# Side-chain swaps in a minibinder against an alphaproteobacterial NUDIX hydrolase

The starting design was a 63-residue minibinder modelled against a NUDIX hydrolase from Alphaproteobacteria. All structures and binding effects described here were predicted by computation, and none was measured.

Target sequence: MQVARQIAALPFRHEDDGTVRVLLVTSREAKRWIIPKGWPWPGCDDWLGAAHEAREEAGIIGRMAPTALGSFVYEKRRSTSIIPVRVTVYLLEVTDMLDDWPEKHERQRAWFTPAEAAQAVDVPGLKAMLQSVADLARSARL

Starting binder sequence: MVRKRLIDENGELLEVELDPSEFDDLDVKIVEVEANGKRYELLVAKDTEGELEVLSAKEIKRR

Computed backbone of the complex, before any changes:
């Protein structure tokens, strides 16, 4: 069975109180909370492609981690088929939020605590990943 | 300064100069430039080798 592959950014910021927030966006059609993601770009390193998706979908830029945090699998529905997709995830420390960006009128974006974000998303692997983010922030690994 | 030759979203060739010293390692940020009498918004990243990569180039419409 062939598994398709995508890339994603997991956006975060440090709050003044020492906690971490993560940013989610809504999907275009189902309006479900997800992280910015898309297909790999030919000739472009995956973490750079993830940065591009973050700007396109969420209007955010910052500092990227070039080593993947990890991956998760979800099932992408097509009209009469379902395909598994593995999504490689790269951390993005958000330094700026843009007021205007390509998909501003198609998607919402919002900041969540990691626990809130885990509850908001549907995919189990992404839930687990979001639940672990606070530990990374507390150890200053972010 | 480094010179970059780019193709914009409409297929037009443009040449721009970018300053790597204005980027921290692994920064991804927006830079506005002028080329061919037009203004562009570039998404630029500094990669693991310290080289600048232009991820997109979009023309900013004039008023």
């Amino acid at each position: 069975m062939q598994v398709a592959r995508q890339i994603a950014a997991l956006p975060f910021r440090h709050e003044d109180d020492g906690t971490v927030r993560v940013l989610l966006v809504t999907s275009r059609e189902a309006k479900r909370w997800i992280i910015p993601k898309g297909w790999p770009w030919p000739g472009c390193d995956d973490w750079l492609g993830a940065a591009h998706e973050a700007r396109e979908e969420a209007g955010i830029i910052g500092r990227m981690a070039p080593t993947a945090l990890g991956s998760f699998v979800y099932e992408k529905r097509r009209s009469t088929s379902i395909i598994p997709v593995r999504v490689t995830v790269y951390l993005l420390e958000v330094t700026d939020m843009l007021d205007d960006w390509p998909e501003k009128h198609e998607r919402q974006r919002a900041w969540f605590t990691p626990a809130e974000a885990a509850q908001a998303v549907d995919v189990p692997g992404l839930k687990a990943m979001l639940q672990s983010v606070a530990d990374l922030a507390r150890s200053a690994r972010l | 300064m480094v010179r970059k030759r780019l193709i914009d979203e409409n297929g037009e060739l443009l040449e721009v100069e970018l300053d790597p010293s204005e980027f921290d390692d692994l920064d991804v940020k927006i830079v506005e430039v002028e080329a061919n009498g037009k203004r562009y918004e570039l998404l630029v990243a500094k990669d693991t080798e310290g080289e600048l990569e232009v991820l997109s180039a979009k023309e900013i419409k004039r008023r």

The binder laid its third, fourth and fifth strands across a helix and adjoining loops of the target. On strand 3, binder Leu26 and Val28 formed backbone hydrogen bonds with target Met64 and Gly62, respectively. Binder Val28, Leu43 and Leu55 covered the target helix around Leu48, Ala51 and His52, while binder Asp27 and Glu41 formed salt bridges with target Arg63 and Arg55. Each variant was made from the best design so far and compared with it. Swaps always refer to binder positions.

## 1. D24S+L26G

Binder Asp24, in a loop, only grazed target Arg63. Binder Leu26 rested its side chain against target Trp47 and Pro66. In the predictions, D24S+L26G appeared to improve binding, and both swaps were carried forward.

Binder Ser24 made no lasting contact, and Gly26 retained only the backbone hydrogen bond to target Met64. Removing the leucine side chain may have let the backbones pair more comfortably, although neither swap was tested alone.

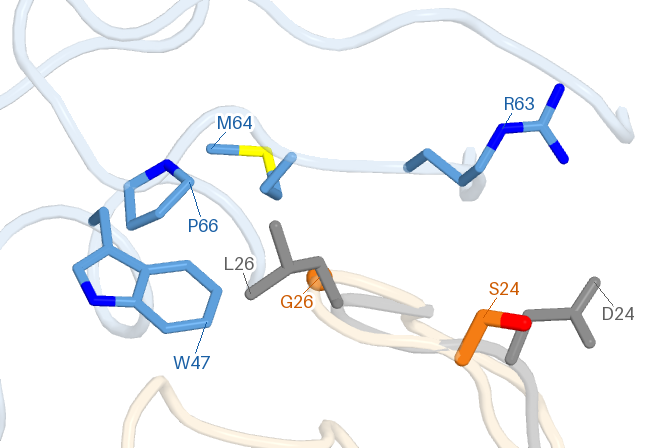
L26G and D24S near target Trp47, Arg63, Met64 and Pro66, with old side chains in gray, new ones in orange and target residues in blue. These views use one predicted model apiece and draw its polar contacts as dashes; some don't hold up in repeat predictions, and the text doesn't count them.

## 2. K58Y

Binder Lys58, on strand 5, formed a salt bridge with target Glu56 but also lay against the similarly charged target Arg55. When K58Y was assessed, it was predicted to outperform the best design so far, and it was kept.

Tyr58 lay against target Arg55, Glu56 and Pro102 and hydrogen-bonded to Glu56. The neutral ring probably relieved charge repulsion and covered more surface while preserving a polar link to the glutamate.

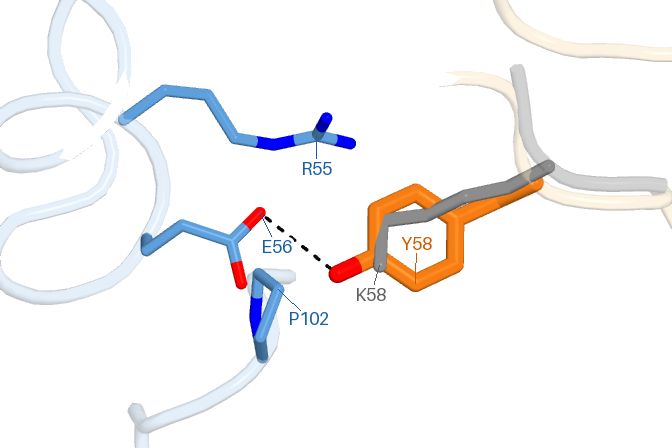
K58Y beside target Arg55, Glu56 and Pro102.

## 3. L43V+D47Y+T48Y

On binder strand 4, Leu43 contacted target His52 and Arg55, and Asp47 contacted target Trp47. Binder Thr48, in the following loop, touched target Pro66. Set against the best design so far, L43V+D47Y+T48Y had far inferior predicted binding and was discarded.

The variant could not be placed reliably on the target, so its contacts were unknown. Lost packing at position 43 or crowding by the tyrosines could have been responsible.

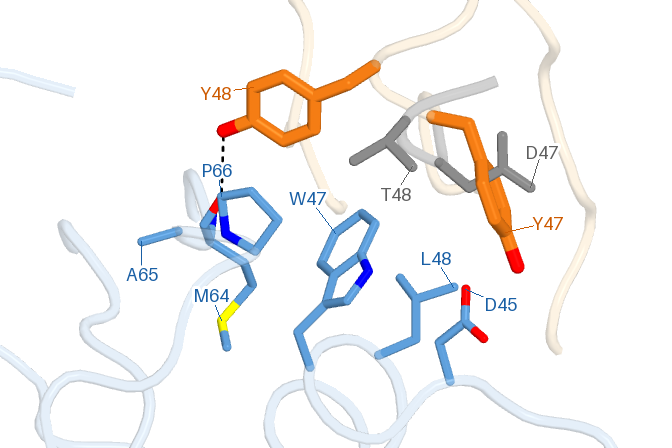
T48Y and D47Y near target Trp47, Leu48, Met64 and Pro66.

## 4. V28Q+A45I

Binder Val28 sat against target Ala51 while pairing with the backbone of target Gly62. Binder Ala45, on strand 4, lightly touched target Leu48. V28Q+A45I was classed as strongly lowering predicted affinity and was dropped.

No dependable binding arrangement emerged. Glutamine may have put a polar amide into a snug nonpolar site, or isoleucine may have needed more room than the target helix allowed.

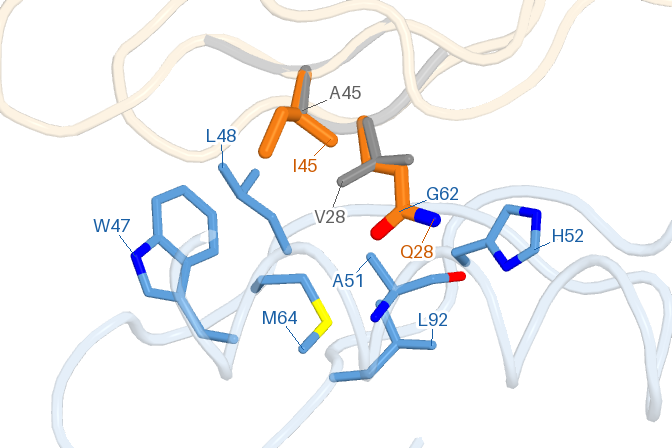
V28Q and A45I, overlaid on the earlier design's pose, near target Leu48, Ala51, Gly62 and Met64.

## 5. A45K+D47S

Binder Ala45 lay at the edge of target Leu48, and binder Asp47 leaned on target Trp47. A45K+D47S appeared to impair modelled binding severely and was not retained.

The position of this variant on the target was uncertain. Together with the preceding result, this suggested that position 45 might need a small side chain, but both larger replacements had come with another swap.

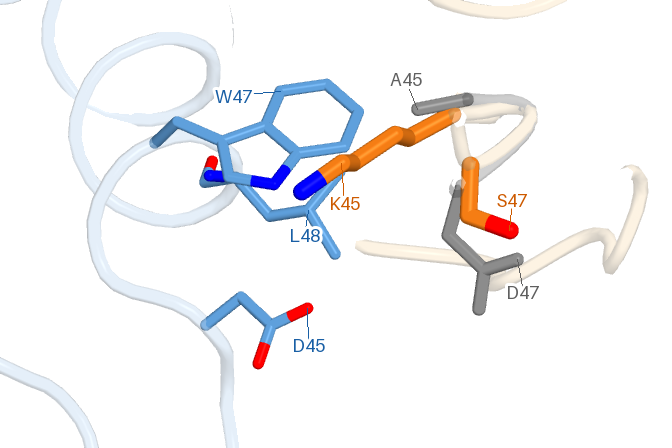
A45K and D47S, overlaid on the earlier design's pose, near target Asp45, Trp47 and Leu48.

## 6. E53R+L55V

Binder Glu53 and Leu55, on strand 5, both contacted target Leu48, and Leu55 by now also reached target His52. On assessment, E53R+L55V was predicted to underperform the best design so far and was set aside.

Both new residues kept those partners. Elsewhere, binder Val28 gained contact with target Met64 and binder Ile30 with target Ile61, but binder Ser56 lost a hydrogen bond to target Arg55. The shorter valine may have shifted how the sheet sat on the helix, though its effect was not isolated.

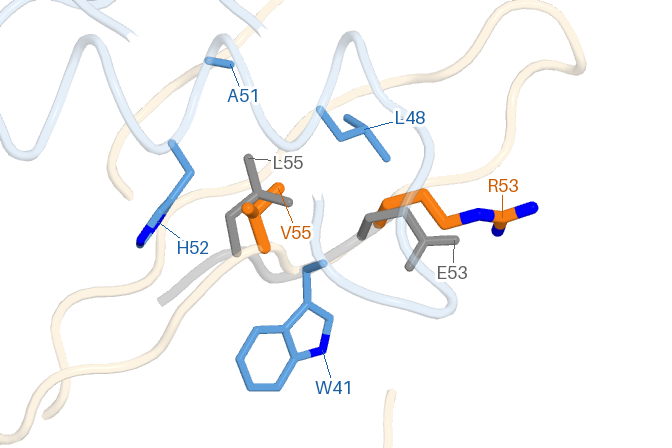
L55V and E53R near target Trp41, Leu48, Ala51 and His52.

## 7. E12V

Binder Glu12 occupied a loop with no persistent target contact. Compared with the best design so far, E12V was indistinguishable in predicted binding and was not adopted.

Val12 also stayed clear of the target, which probably explained the tolerance. Binder Ile30 picked up contact with target Ile61 without evident benefit.

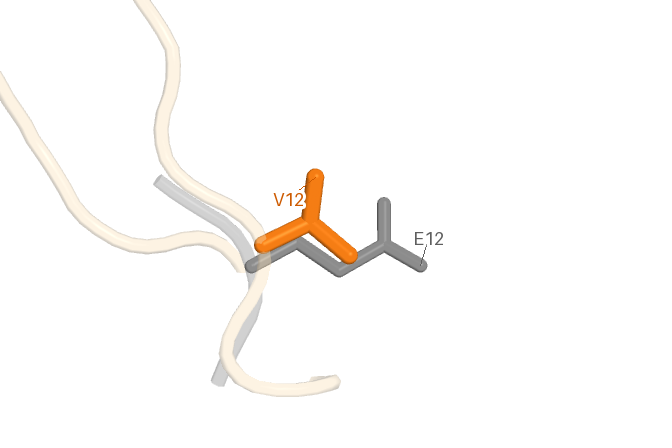
E12V, with no target residue close enough to be drawn.

## 8. I30T+L43I

Binder Ile30, on strand 3, touched target Leu98, and binder Leu43 lay over target His52 and Arg55. I30T+L43I was scored as greatly reducing predicted affinity and was rejected.

The modelling gave no trustworthy complex. Threonine offers less nonpolar surface than isoleucine, and the swap at position 43 moved the side-chain branch next to the backbone. Valine in variant 3 shared that β-branched shape, so position 43 may disfavor it, although neither variant tested this separately.

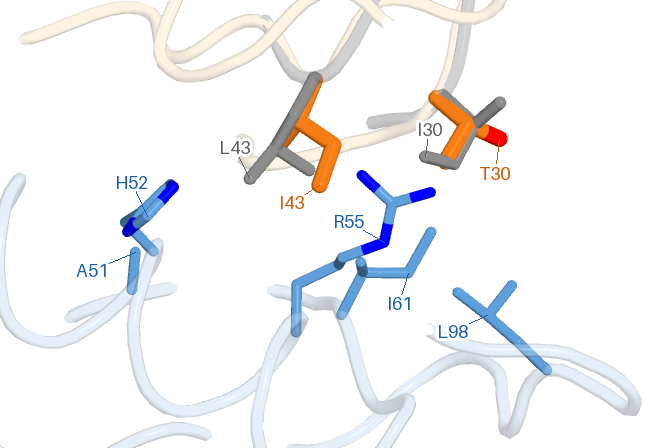
L43I and I30T, overlaid on the earlier design's pose, near target His52, Arg55, Ile61 and Leu98.

## 9. E22L

Binder Glu22 was a loop residue without a regular partner on the target. E22L appeared to have no effect on computed binding, and the glutamate was kept.

Leu22 found no partner either, so the added hydrophobic surface presumably had nothing on the target to cover.

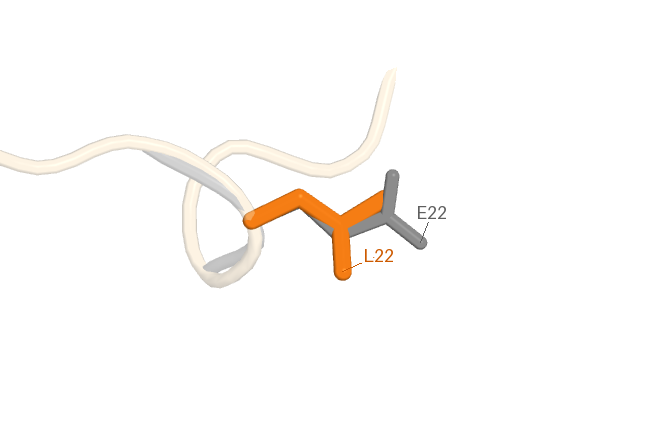
E22L, with no target residue within drawing distance.

## 10. G26V

Binder Gly26 met the target only through its backbone hydrogen bond with Met64. When evaluated, G26V was predicted to fall far short of the best design so far, and glycine stayed.

This single swap left the binder without a well-defined position on the target. Size alone was an unlikely cause, because the larger leucine had been accommodated in the starting design. More plausibly, the β-branch of valine crowded the pairing with target Met64 or restricted the backbone shape it required.

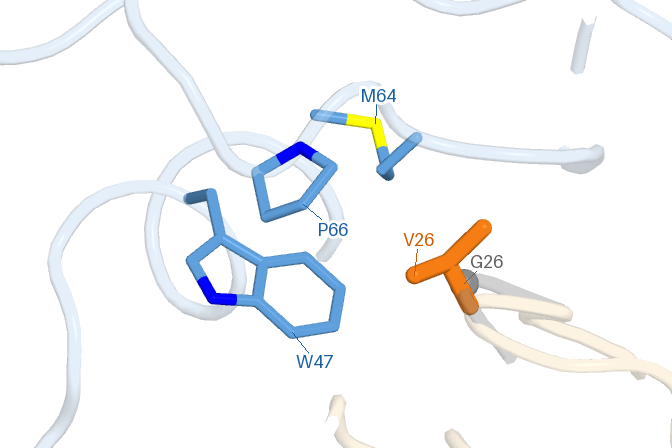
G26V near target Trp47, Met64 and Pro66.

## 11. V28L+S56K

Binder Val28 contacted target Ala51 and Gly62, and binder Ser56, on strand 5, hydrogen-bonded to target Arg55. Against the best design so far, the predicted binding of V28L+S56K was far inferior, and neither swap was kept.

No reliable contacts could be assigned. Leucine may have overfilled the space over target Ala51, while lysine would have replaced a hydrogen-bond partner of target Arg55 with a like charge. Either could have contributed.

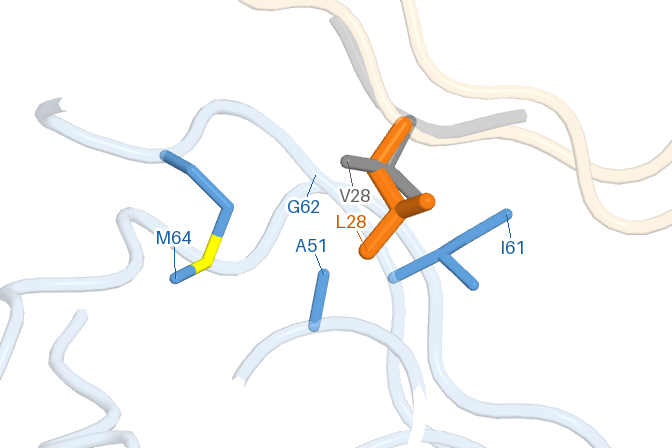
V28L, overlaid on the earlier design's pose, near target Ala51, Ile61, Gly62 and Met64.

## 12. K29M+K46L+L55D

Binder Lys29 (strand 3) and Lys46 (strand 4) only brushed target Ile61 and Trp47, respectively. Binder Leu55 rested on target Leu48 and His52. K29M+K46L+L55D was annotated as strongly affinity-lowering in the predictions and was discarded.

The bound arrangement was unresolved. Burying a charged aspartate against target Leu48 would be costly, making L55D a plausible cause, but the lysine swaps could not be excluded.

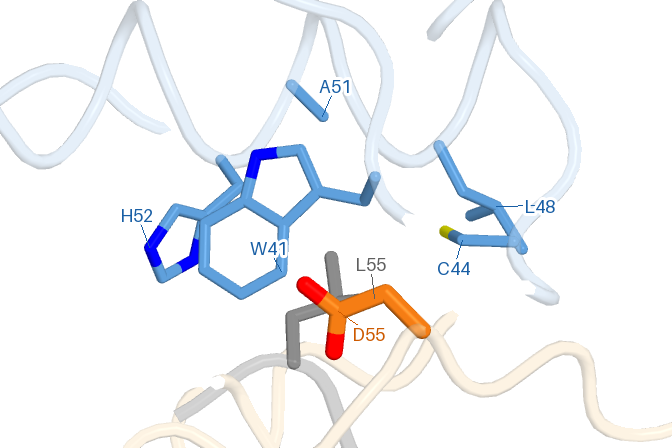
L55D near target Trp41, Leu48, Ala51 and His52.

## 13. L14G+S24E+E53R

Binder Leu14, on strand 2, and Ser24, in a loop, had no sustained target contact, whereas binder Glu53 touched target Leu48. L14G+S24E+E53R appeared to improve predicted binding, and all three swaps were carried forward.

Gly14 and Glu24 remained unengaged, Arg53 still lay against target Leu48, and binder Ile30 regained target Ile61. That last contact had also appeared in variants 6 and 7, so the contacts did not explain the gain. The result did show that Arg53 could be accommodated, pointing tentatively to L55V as the liability in variant 6.

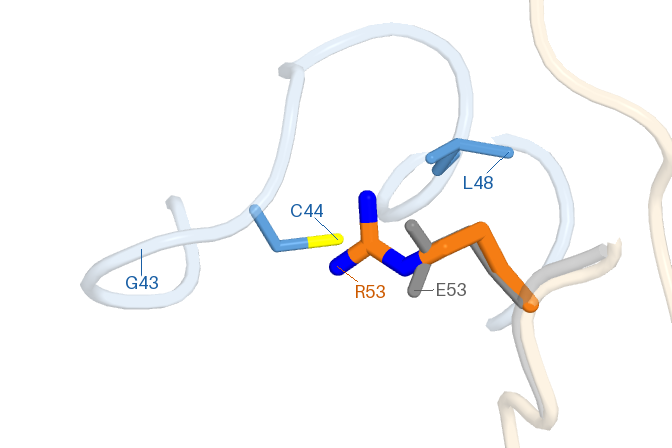
E53R near target Gly43, Cys44 and Leu48.

## 14. E22L+R62E

Binder Glu22 and Arg62 both lay in loops and made no consistent contact with the target. When assessed, E22L+R62E was predicted to perform like the best design so far and was not taken up.

Neither replacement engaged the target, which was probably why even a charge reversal mattered little.

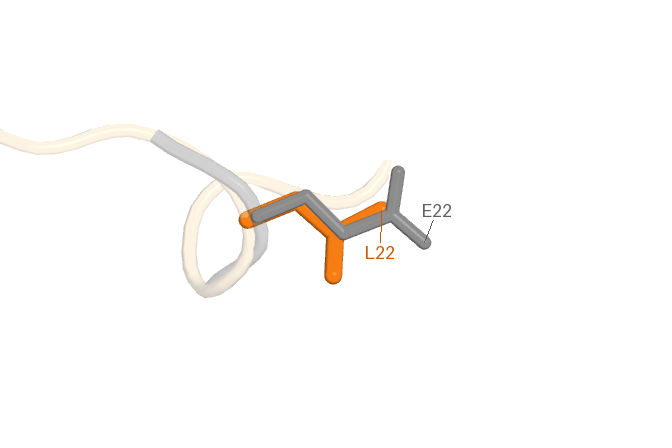
E22L, with no target residue near enough to show.

## 15. D47F

Binder Asp47, on strand 4, lay against target Trp47. Set beside the best design so far, D47F showed inferior computed binding, and aspartate was retained.

Phe47 contacted target Leu48 instead of the tryptophan. Binder Arg53 lost its contact with Leu48, while binder Leu55 gained one with target Trp41. The ring may have displaced Arg53, rearranging the existing packing more than adding to it.

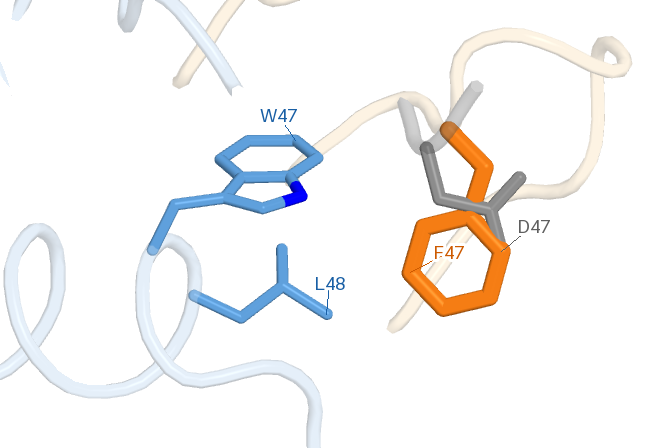
D47F beside target Trp47 and Leu48.

## 16. E22L+E34R+E41D

Binder Glu22 (loop) and Glu34 (strand 3) had no stable target partners, while binder Glu41, on strand 4, formed a salt bridge with target Arg55. E22L+E34R+E41D was classed as preserving predicted affinity and was not carried forward.

None of the new side chains held a target contact, the shorter Asp41 presumably failing to reach Arg55. Meanwhile, binder Glu24 gained a salt bridge with target Arg63. Either the original bridge was dispensable or the new one offset its loss.

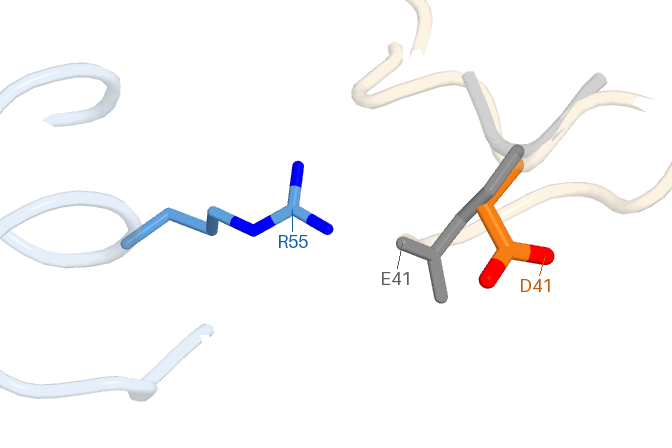
E41D beside target Arg55.

## The resulting design

Variant 13 was the best design overall, differing from the start by L14G+D24E+L26G+E53R+K58Y. Its predicted binding was far better than that of the starting design, and its interface was modelled with confidence.

Final binder sequence: MVRKRLIDENGELGEVELDPSEFEDGDVKIVEVEANGKRYELLVAKDTEGELRVLSAYEIKRR

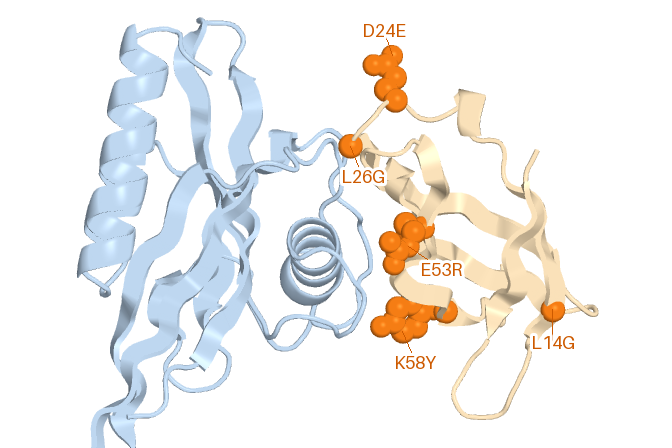
The final complex, with the target in pale blue, the binder in pale orange and side chains that differ from the start as orange spheres.

## What the target wants from a binder

The predictions favored a binder strand paired, through positions 26 and 28, with the backbone of target Met64 and Gly62. Glycine suited position 26, where valine was highly damaging. Binder Asp27 maintained a salt bridge with target Arg63, although its importance was never tested.

Over the target helix and neighboring loops, the favored designs kept a nonpolar face of binder Val28, Ile30, Leu43 and Leu55, with a small Ala45 alongside. Every variant that altered this face lost predicted binding, even with conservative replacements, though each carried more than one swap. Beside target Trp47, binder Asp47 was preferred to phenylalanine.

Around target Arg55 and Glu56, the predictions favored neutral hydrogen-bonding side chains: binder Ser56 and especially the aromatic Tyr58, the only gain traced to a single swap. Binder positions 12, 22, 34, 41 and 62 tolerated the changes tried. Overall, the predictions argued against β-branching at position 26 and positive charge close to target Arg55 and, more tentatively, against polar, charged or reshaped side chains in the nonpolar face.